The target is a START-like domain-containing protein from Spirosomataceae: MTKHKFVTEFPFKTSPKVLFNYINSAGGLQQWFANHVSIDSDQNYIFEWDETLHKATHVSRPGKSARFDFLDADEGNSLEFKLILGELDGSTYLRISDTSDNDDDDELQDLWEGLISDLKDIVGG

The starting binder is a nanobody, numbered sequentially along its chain: QVQLVESGGGLVQAGGSLRLSCAASGSNSGFLFMGWYRQAPGKQRELVAAIIYQGPIEYADSVKGRFTLSRDNAKNTVYLQMNSLKPEDTAVYYCNVANARSYWGQGTQVTVSS

Here is the predicted structure of the unmutated complex.
């Protein structure tokens, strides 16, 4: 079974330091991405949507990226958030790499646009 | 505010089919989680079918092979195609969508007569 990798980028006006807190912490992710986010005793992240639980390993490059590799029933799925400085415009870009069985890029783009719009409302742009 | 409009419930004979739909309005975003729960009188609410955006679709064991979840993200709508219905499927069916916040429909009654 072959997973599909989807990549998209969004510009942000907020600082990389502020934005990083929202992509690399349980408390930050809980504000826009999942109902509840916790970290277990093995340092795995647990994302909850309406009583369903999705566990992932977590690897961070401080101030630069956060990567989640899902486990159990979600094995092979992954999500990476990467902060990139746009040298021409000085903006911070968030690159999202989303690997899953979902190969509908138009669907995924629409989904991420809406989610990022919500995140922008929280962080001020 | 997000509003969920459920439709498609009703009375059907055993072996029949129904298609439930749930349209979400008032949100600019799609939803990472979309699904259906059901509750029969005197029983606890149970998950029927749900999808996180990455997949796969989760189904309750009792409906696998008979029910099919699908979604149309452009319309923020989730569907539940229910085939080969049984009297045990009789319940109020609730639509549910979520990102950081959860939203629930008011429920639509499905009654399967023998």
């Amino acid at each position: 079974m072959t997973k599909h990798k989807f990549v998209t980028e969004f510009p942000f006006k907020t600082s990389p330091k502020v934005l990083f807190n929202y992509i690399n912490s349980a408390g930050g992710l809980q504000q826009w991405f999942a109902n509840h986010v916790s970290i277990d005793s093995d340092q795995n992240y647990i994302f909850e949507w309406d009583e369903t639980l999705h566990k992932a390993t977590h690897v961070s490059r401080p101030g630069k990226s956060a990567r989640f590799d899902f486990l159990d029933a979600d094995e092979g799925n992954s999500l990476e958030f990467k902060l990139i400085l746009g040298e021409l415009d000085g903006s911070t870009y968030l690159r999202i790499s989303d690997t899953s069985d979902n190969d509908d890029d138009d669907e995924l783009q629409d989904l991420w646009e809406g989610l990022i719009s919500d995140l922008k409302d929280i962080v001020g742009g | 505010q997000v509003q969920l409009v459920e439709s498609g419930g009703g009375l059907v004979q055993a072996g029949g089919s129904l298609r439930l739909s749930c349209a979400a309005s008032g949100s600019n975003s799609g939803f990472l989680f979309m699904g259906w729960y059901r509750q029969a009188p005197g029983k606890q609410r149970e998950l029927v079918a749900a999808i996180i955006y990455q997949g796969p679709i989760e189904y309750a064991d009792s409906v696998k092979g008979r029910f099919t979840l699908s979604r149309d993200n452009a319309k923020n709508t989730v569907y539940l195609q229910m085939n080969s219905l049984k009297p045990e499927d009789t319940a109020v069916y609730y639509c549910n969508v979520a990102n950081a916040r959860s939203y629930w429909g008011q429920g639509t009654q499905v009654t399967v007569s023998s």

The site spans helices, strands and loops. On the target, Phe33, Trp49, Leu111 and Leu115 offer a hydrophobic surface to the binder's CDR1. CDR2 reaches the target's Asn77 and Asp98, and CDR3 lies against its Asn35 and Asp50. Every structure here is computed, and every effect on binding is a prediction drawn from the modelled interface, with nothing measured.

We begin with N99A. In CDR3, Asn99 hydrogen-bonds to the target's Asn35 and rests against Leu115. Here's what the mutation does: it leaves predicted affinity about the same. Alanine loses Leu115 but keeps the bonds to Asn35, which run through the binder's backbone and probably need no particular side chain. We keep the parent sequence.

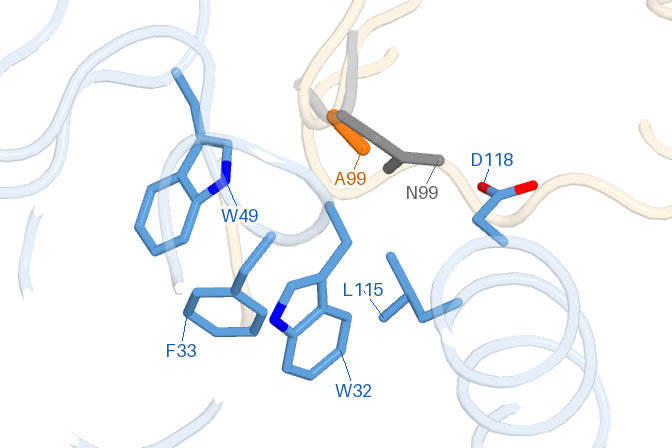
N99A near the target's Trp49 and Leu115, with the old side chain gray, the new one orange and target residues blue. The close-ups each come from a single predicted structure, whose polar contacts are dashed; the text counts only contacts that most of the models share.

Next come G55M and A98S. Gly55, in CDR2, makes a backbone hydrogen bond to the target's Asn77, while Ala98 only grazes Asn35, Trp49 and Asp50. Introduced into the parent sequence, the pair produces a predicted gain in binding. Met55 lies against the target's His54, Asp72 and Ala73, and Ser98 stays marginal. Filling space that glycine left empty is a plausible reason, though the mutations are not separated. Both are carried forward.

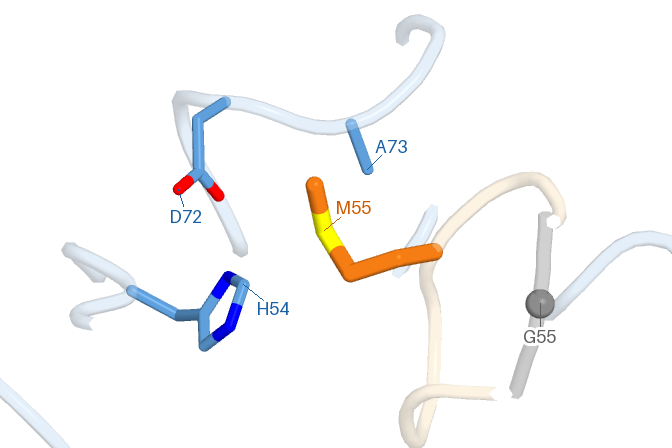
G55M with the target's His54, Asp72 and Ala73.

Now take Y53S with S98Q. Tyr53, in CDR2, nestles among the target's Phe33, Trp49, Phe70, Leu79 and Trp112 and hydrogen-bonds to Asp98; the binder's Ser98 makes little contact. The prediction places this variant far below the parent sequence. Gln98 gains contacts with the target's Trp49 and Asp50, but Ser53 hardly reaches anything. Emptying an aromatic pocket probably outweighs that gain, and we discard both.

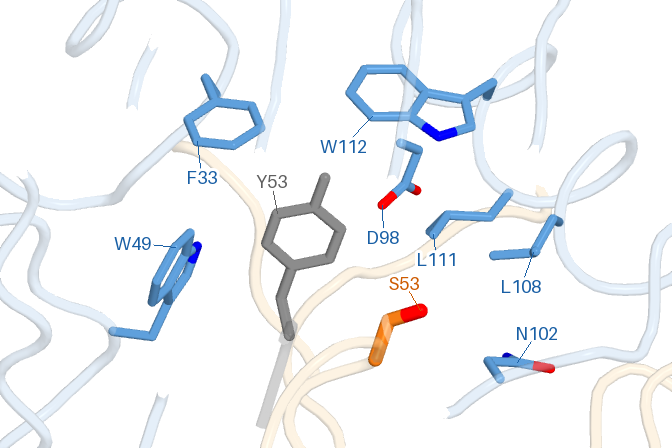
Y53S with the target's Phe33, Trp49, Asp98 and Trp112.

The next trial pairs F33L with P56T. The binder's Phe33 lies on the target's Trp49, Asp50 and Thr52, and Pro56 brushes Asp74. For this pair, the model expects binding to fall. Leucine keeps the same partners and threonine finds no stable one, while Tyr53 loses several aromatic neighbors. Either a smaller side chain at 33 or a looser backbone at 56 could be responsible. Neither is kept.

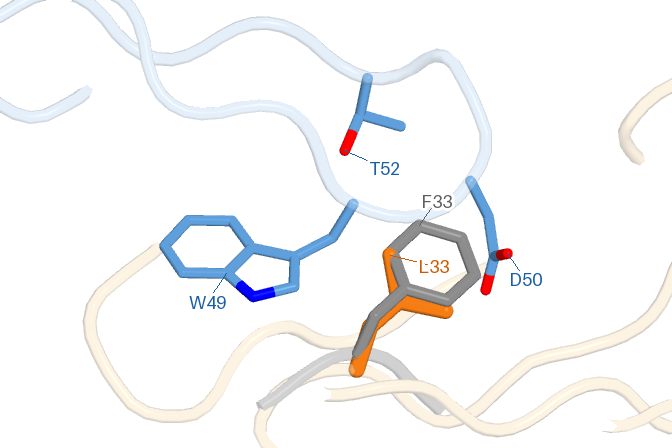
F33L with the target's Trp49, Asp50 and Thr52.

Consider N96M on its own. Asn96, in CDR3, touches the target's Asp50 and hydrogen-bonds to it. The computed effect on binding is favorable. Methionine still contacts Asp50, without the hydrogen bond. An exposed bond may be worth little when water competes for it, but the contacts do not really explain the gain. Met96 joins the parent sequence.

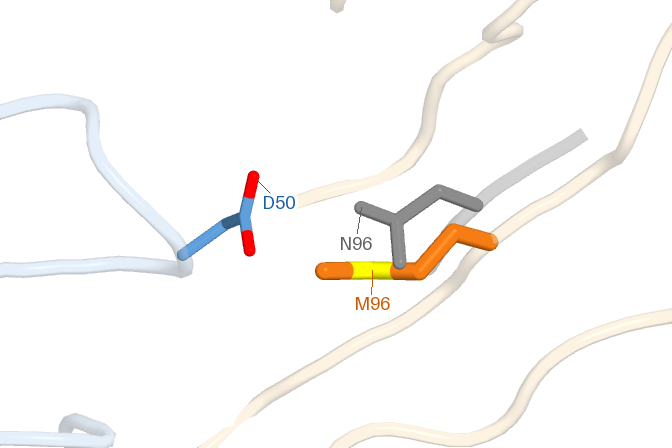
N96M with the target's Asp50.

We turn to F31I and Q54Y. Phe31, in CDR1, skims the target's Leu111. Gln54, in CDR2, lies against Phe70, Asn77 and Ser100, hydrogen-bonding to Asp98 and the backbone of Ser78 and Thr99. Modelling suggests much poorer binding. Ile31 remains peripheral, and Tyr54 touches Leu79 but keeps only a backbone bond to Asn77. Losing the polar network may matter, though either mutation could be the cause. Both are dropped.

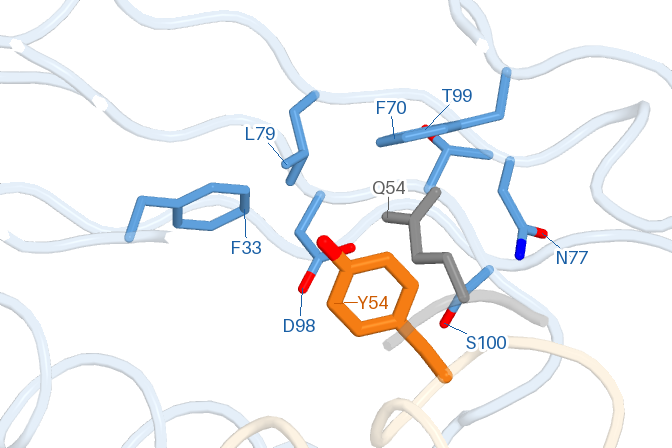
Q54Y with the target's Phe70, Asn77, Leu79 and Asp98.

In CDR1 we try S29T and G30R. Ser29 is only lightly in touch with the target's Asp110, as Gly30 is with Leu111. Here's what the pair does: it raises predicted affinity. Thr29 has no lasting contact, but Arg30 lies along the target's Glu107, Asp110 and Leu111 and forms a salt bridge with Asp110. A positive charge beside this acidic helix is the likely benefit. Both enter the parent sequence.

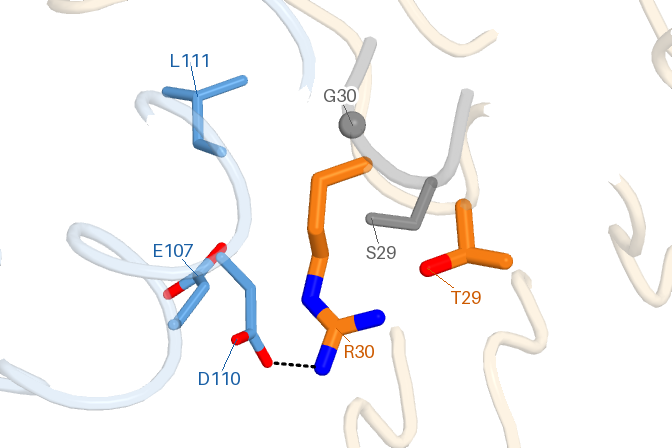
G30R and S29T with the target's Glu107, Asp110 and Leu111.

Just along the loop are F31D and L32Y. Phe31 sits at the edge of the target's Leu111, while Leu32 fits among Phe33, Trp49, Leu111 and Leu115. Together they produce a large predicted loss in binding. No reliable pose emerges, so we cannot read new contacts. Tyrosine might crowd the hydrophobic patch, or aspartate might be repelled by the acidic helix. The parent sequence stands.

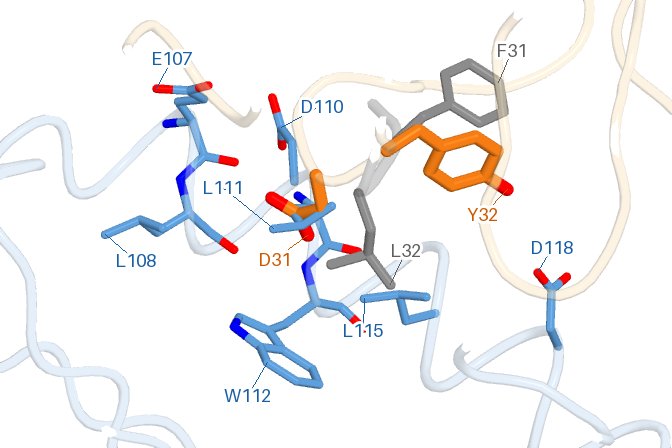
L32Y and F31D laid onto the earlier design's pose, near the target's Asp110, Leu111 and Leu115.

Our next mutations are P56D and A100Y. Pro56 just reaches the target's Ala73. Ala100, in CDR3, sits against Trp32 and bonds to Asn35 through its backbone. The calculation puts the variant well below the parent sequence. Asp56 finds no steady partner, Tyr100 meets the target's Phe33, and the pose shifts. The ring may be too bulky for alanine's place, though losing proline could also contribute. We keep neither.

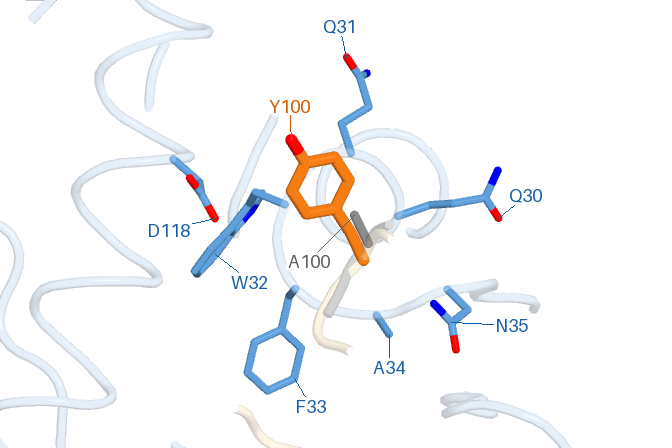
A100Y with the target's Trp32, Phe33 and Asn35.

Now Q54F comes with S102K. Gln54 hydrogen-bonds to the target's Ser78 and Asp98, and Ser102, in CDR3, to Asn35. The model expects binding to fall sharply. Lys102 gains a salt bridge with the target's Asp50, but Phe54 cannot make glutamine's side-chain bonds, and Tyr53 loses Phe33, Phe70 and Leu79. Disruption around CDR2 probably outweighs the new ion pair. Both are set aside.

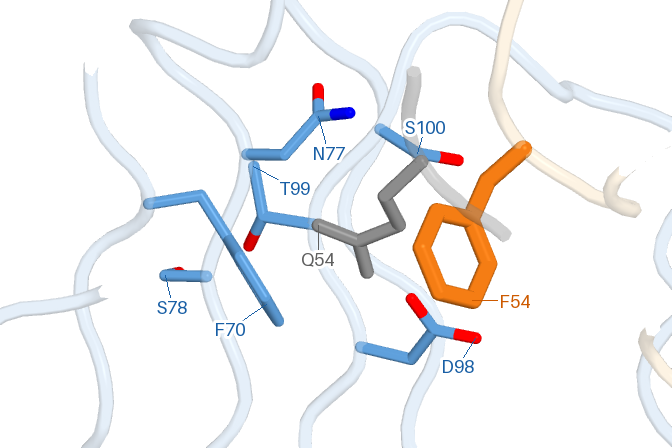
Q54F with the target's Asn77, Ser78, Asp98 and Ser100.

Then we have I52V with S102G. Ile52, in CDR2, contacts the target's Trp49 and Thr52, and Ser102 bonds to Asn35. The predicted effect on binding is essentially null. Valine keeps both partners, while glycine gives up the hydrogen bond. That bond seems dispensable, and a smaller branched side chain seems sufficient at 52. The parent sequence is unchanged.

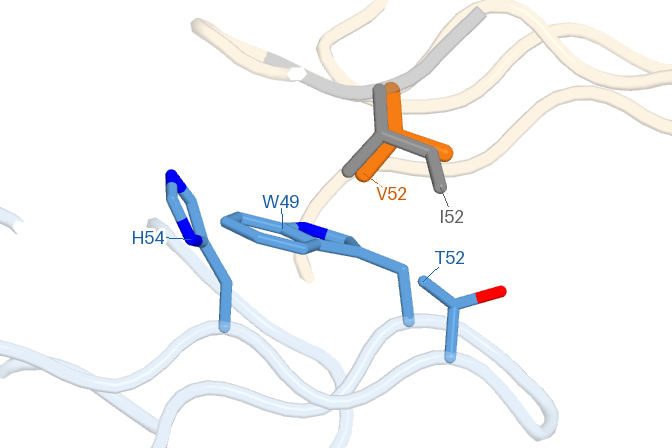
I52V with the target's Trp49, Thr52 and His54.

Take F31M and Q54N. Phe31 grazes the target's Leu111, and Gln54 reaches in to Ser78 and Asp98. Modelling suggests far weaker binding. Met31 stays at the margin, and Asn54 only brushes Asn77 and Ser100. Asparagine has the same amide on a shorter arm, so reach may matter, although the change at 31 confounds that reading. Neither goes forward.

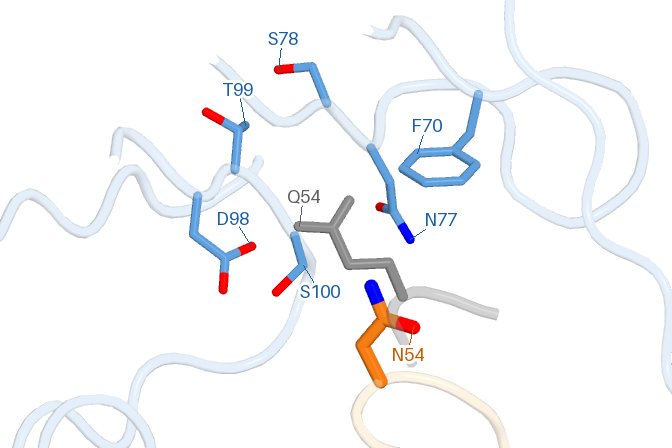
Q54N with the target's Asn77, Ser78, Asp98 and Ser100.

Next are Q54W and A100I. Gln54 holds its polar network around the target's Asp98, and Ala100 rests on Trp32. Here's what these mutations do: they greatly lower predicted affinity. The model finds no trustworthy pose. Both add bulk at close contacts, so crowding is plausible, but we cannot say where. We stay with the parent sequence.

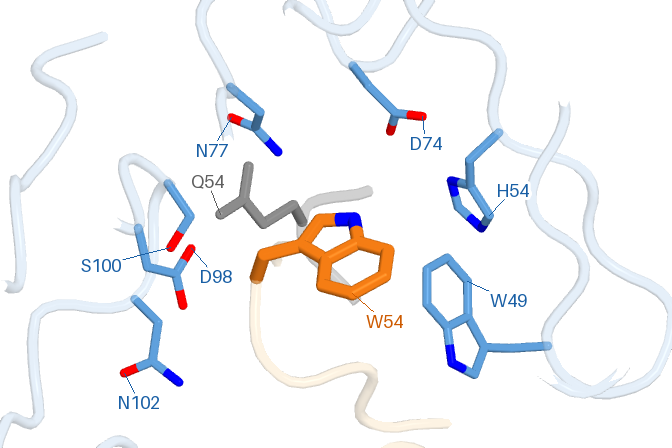
Q54W near the target's Asn77, Asp98 and Ser100.

We move to M55L and R101H. Met55 lies on the target's His54 and Asp72, while Arg101, in CDR3, hardly meets Asn35. Introduced into the parent sequence, they produce no clear change in predicted binding. Leucine covers the same surface plus Ala73, and His101 remains peripheral. Either long hydrophobic side chain seems to serve at 55. Met55 and Arg101 stay.

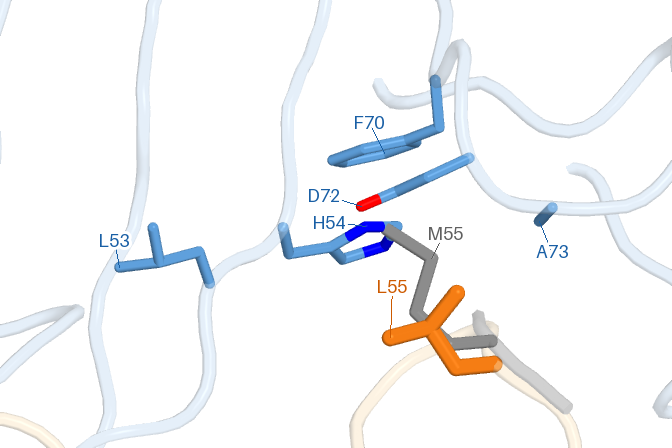
M55L with the target's His54, Asp72 and Ala73.

Now consider R30G with M55V. Arg30 forms the salt bridge to the target's Asp110, and Met55 spans His54 and Asp72. The prediction places this pair below the parent sequence. Glycine loses the salt bridge, and valine reaches only His54. Both losses could count, consistent with the earlier gains involving these positions. We retain neither mutation.

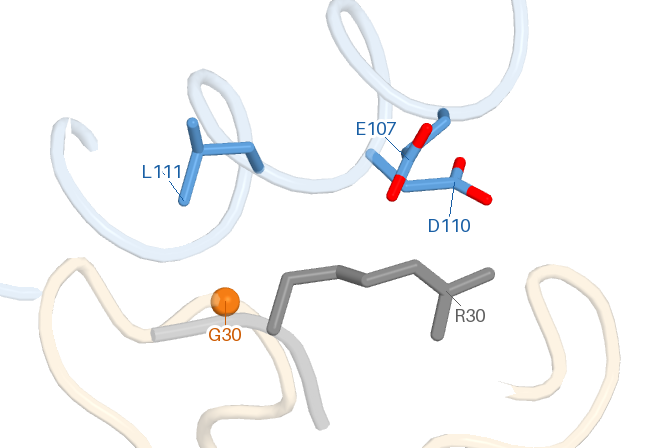
R30G with the target's Glu107, Asp110 and Leu111.

Here is F31I alone. Phe31 makes only glancing contact with the target's Leu111. For this mutation, the model expects binding to fall steeply. Isoleucine makes the same faint contact, and Tyr53 loses the target's Leu79, which hardly explains so large an effect. The phenylalanine may support the binder's own loop structure, and we keep it. Its replacement could also account for the earlier paired losses involving position 31.

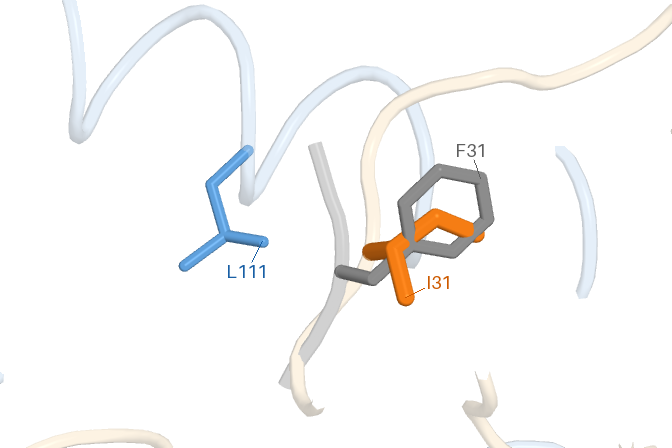
F31I with the target's Leu111.

We also try L32G with Y53Q. Leu32 sits in the hydrophobic patch around the target's Trp49 and Leu115, and Tyr53 fills the neighboring pocket and bonds to Asp98. The computed effect on binding is strongly unfavorable. Gly32 scarcely reaches Leu111, Gln53 contacts only Phe33 and Trp49, and Gln54 loses its bond to Ser78. Stripping so much hydrophobic contact is the likely cause. Both are discarded.

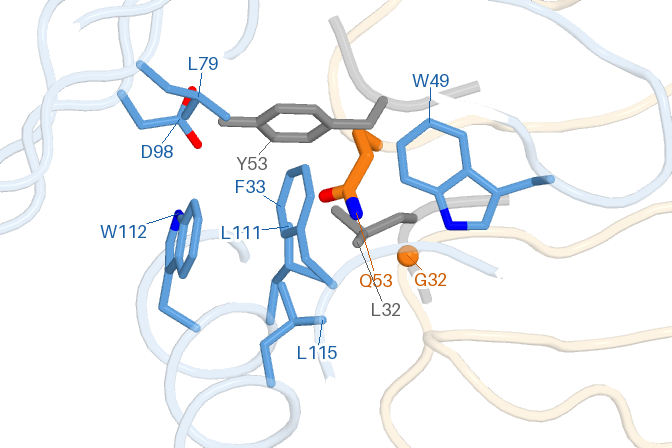
Y53Q and L32G with the target's Phe33, Trp49, Leu111 and Leu115.

The best design carries S29T, G30R, G55M, N96M and A98S. It has a confidently modelled interface and is predicted to bind far better than the start. Its sequence is: QVQLVESGGGLVQAGGSLRLSCAASGSNTRFLFMGWYRQAPGKQRELVAAIIYQMPIEYADSVKGRFTLSRDNAKNTVYLQMNSLKPEDTAVYYCMVSNARSYWGQGTQVTVSS

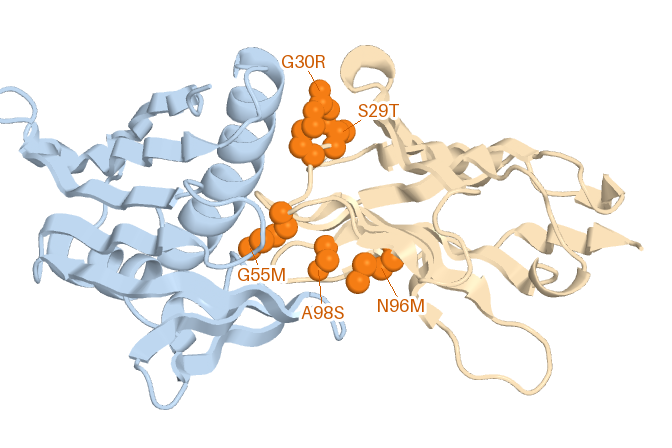
The final complex, with the target pale blue, the binder pale orange and side chains that differ from the start as orange spheres.

So what does this target want? The predictions favor a hydrophobic center, with the binder's Leu32 and Phe33 against the target's Trp49, and Tyr53 in the aromatic pocket, its hydroxyl able to reach Asp98. Beside them they favor glutamine at 54, long and polar enough to bond to the target's Ser78 and Asp98. These positions were only changed in pairs, so their individual weights remain uncertain.

Around that center, the predictions favor arginine at 30 facing the acidic helix, methionine or leucine at 55, methionine at 96 and a small residue at 100. Binder positions 52, 99, 101 and 102 appear to tolerate some change. They argue against shrinking 32 or 53, putting a ring or a shorter side chain at 54, and replacing Phe31, however little of the target it seems to touch.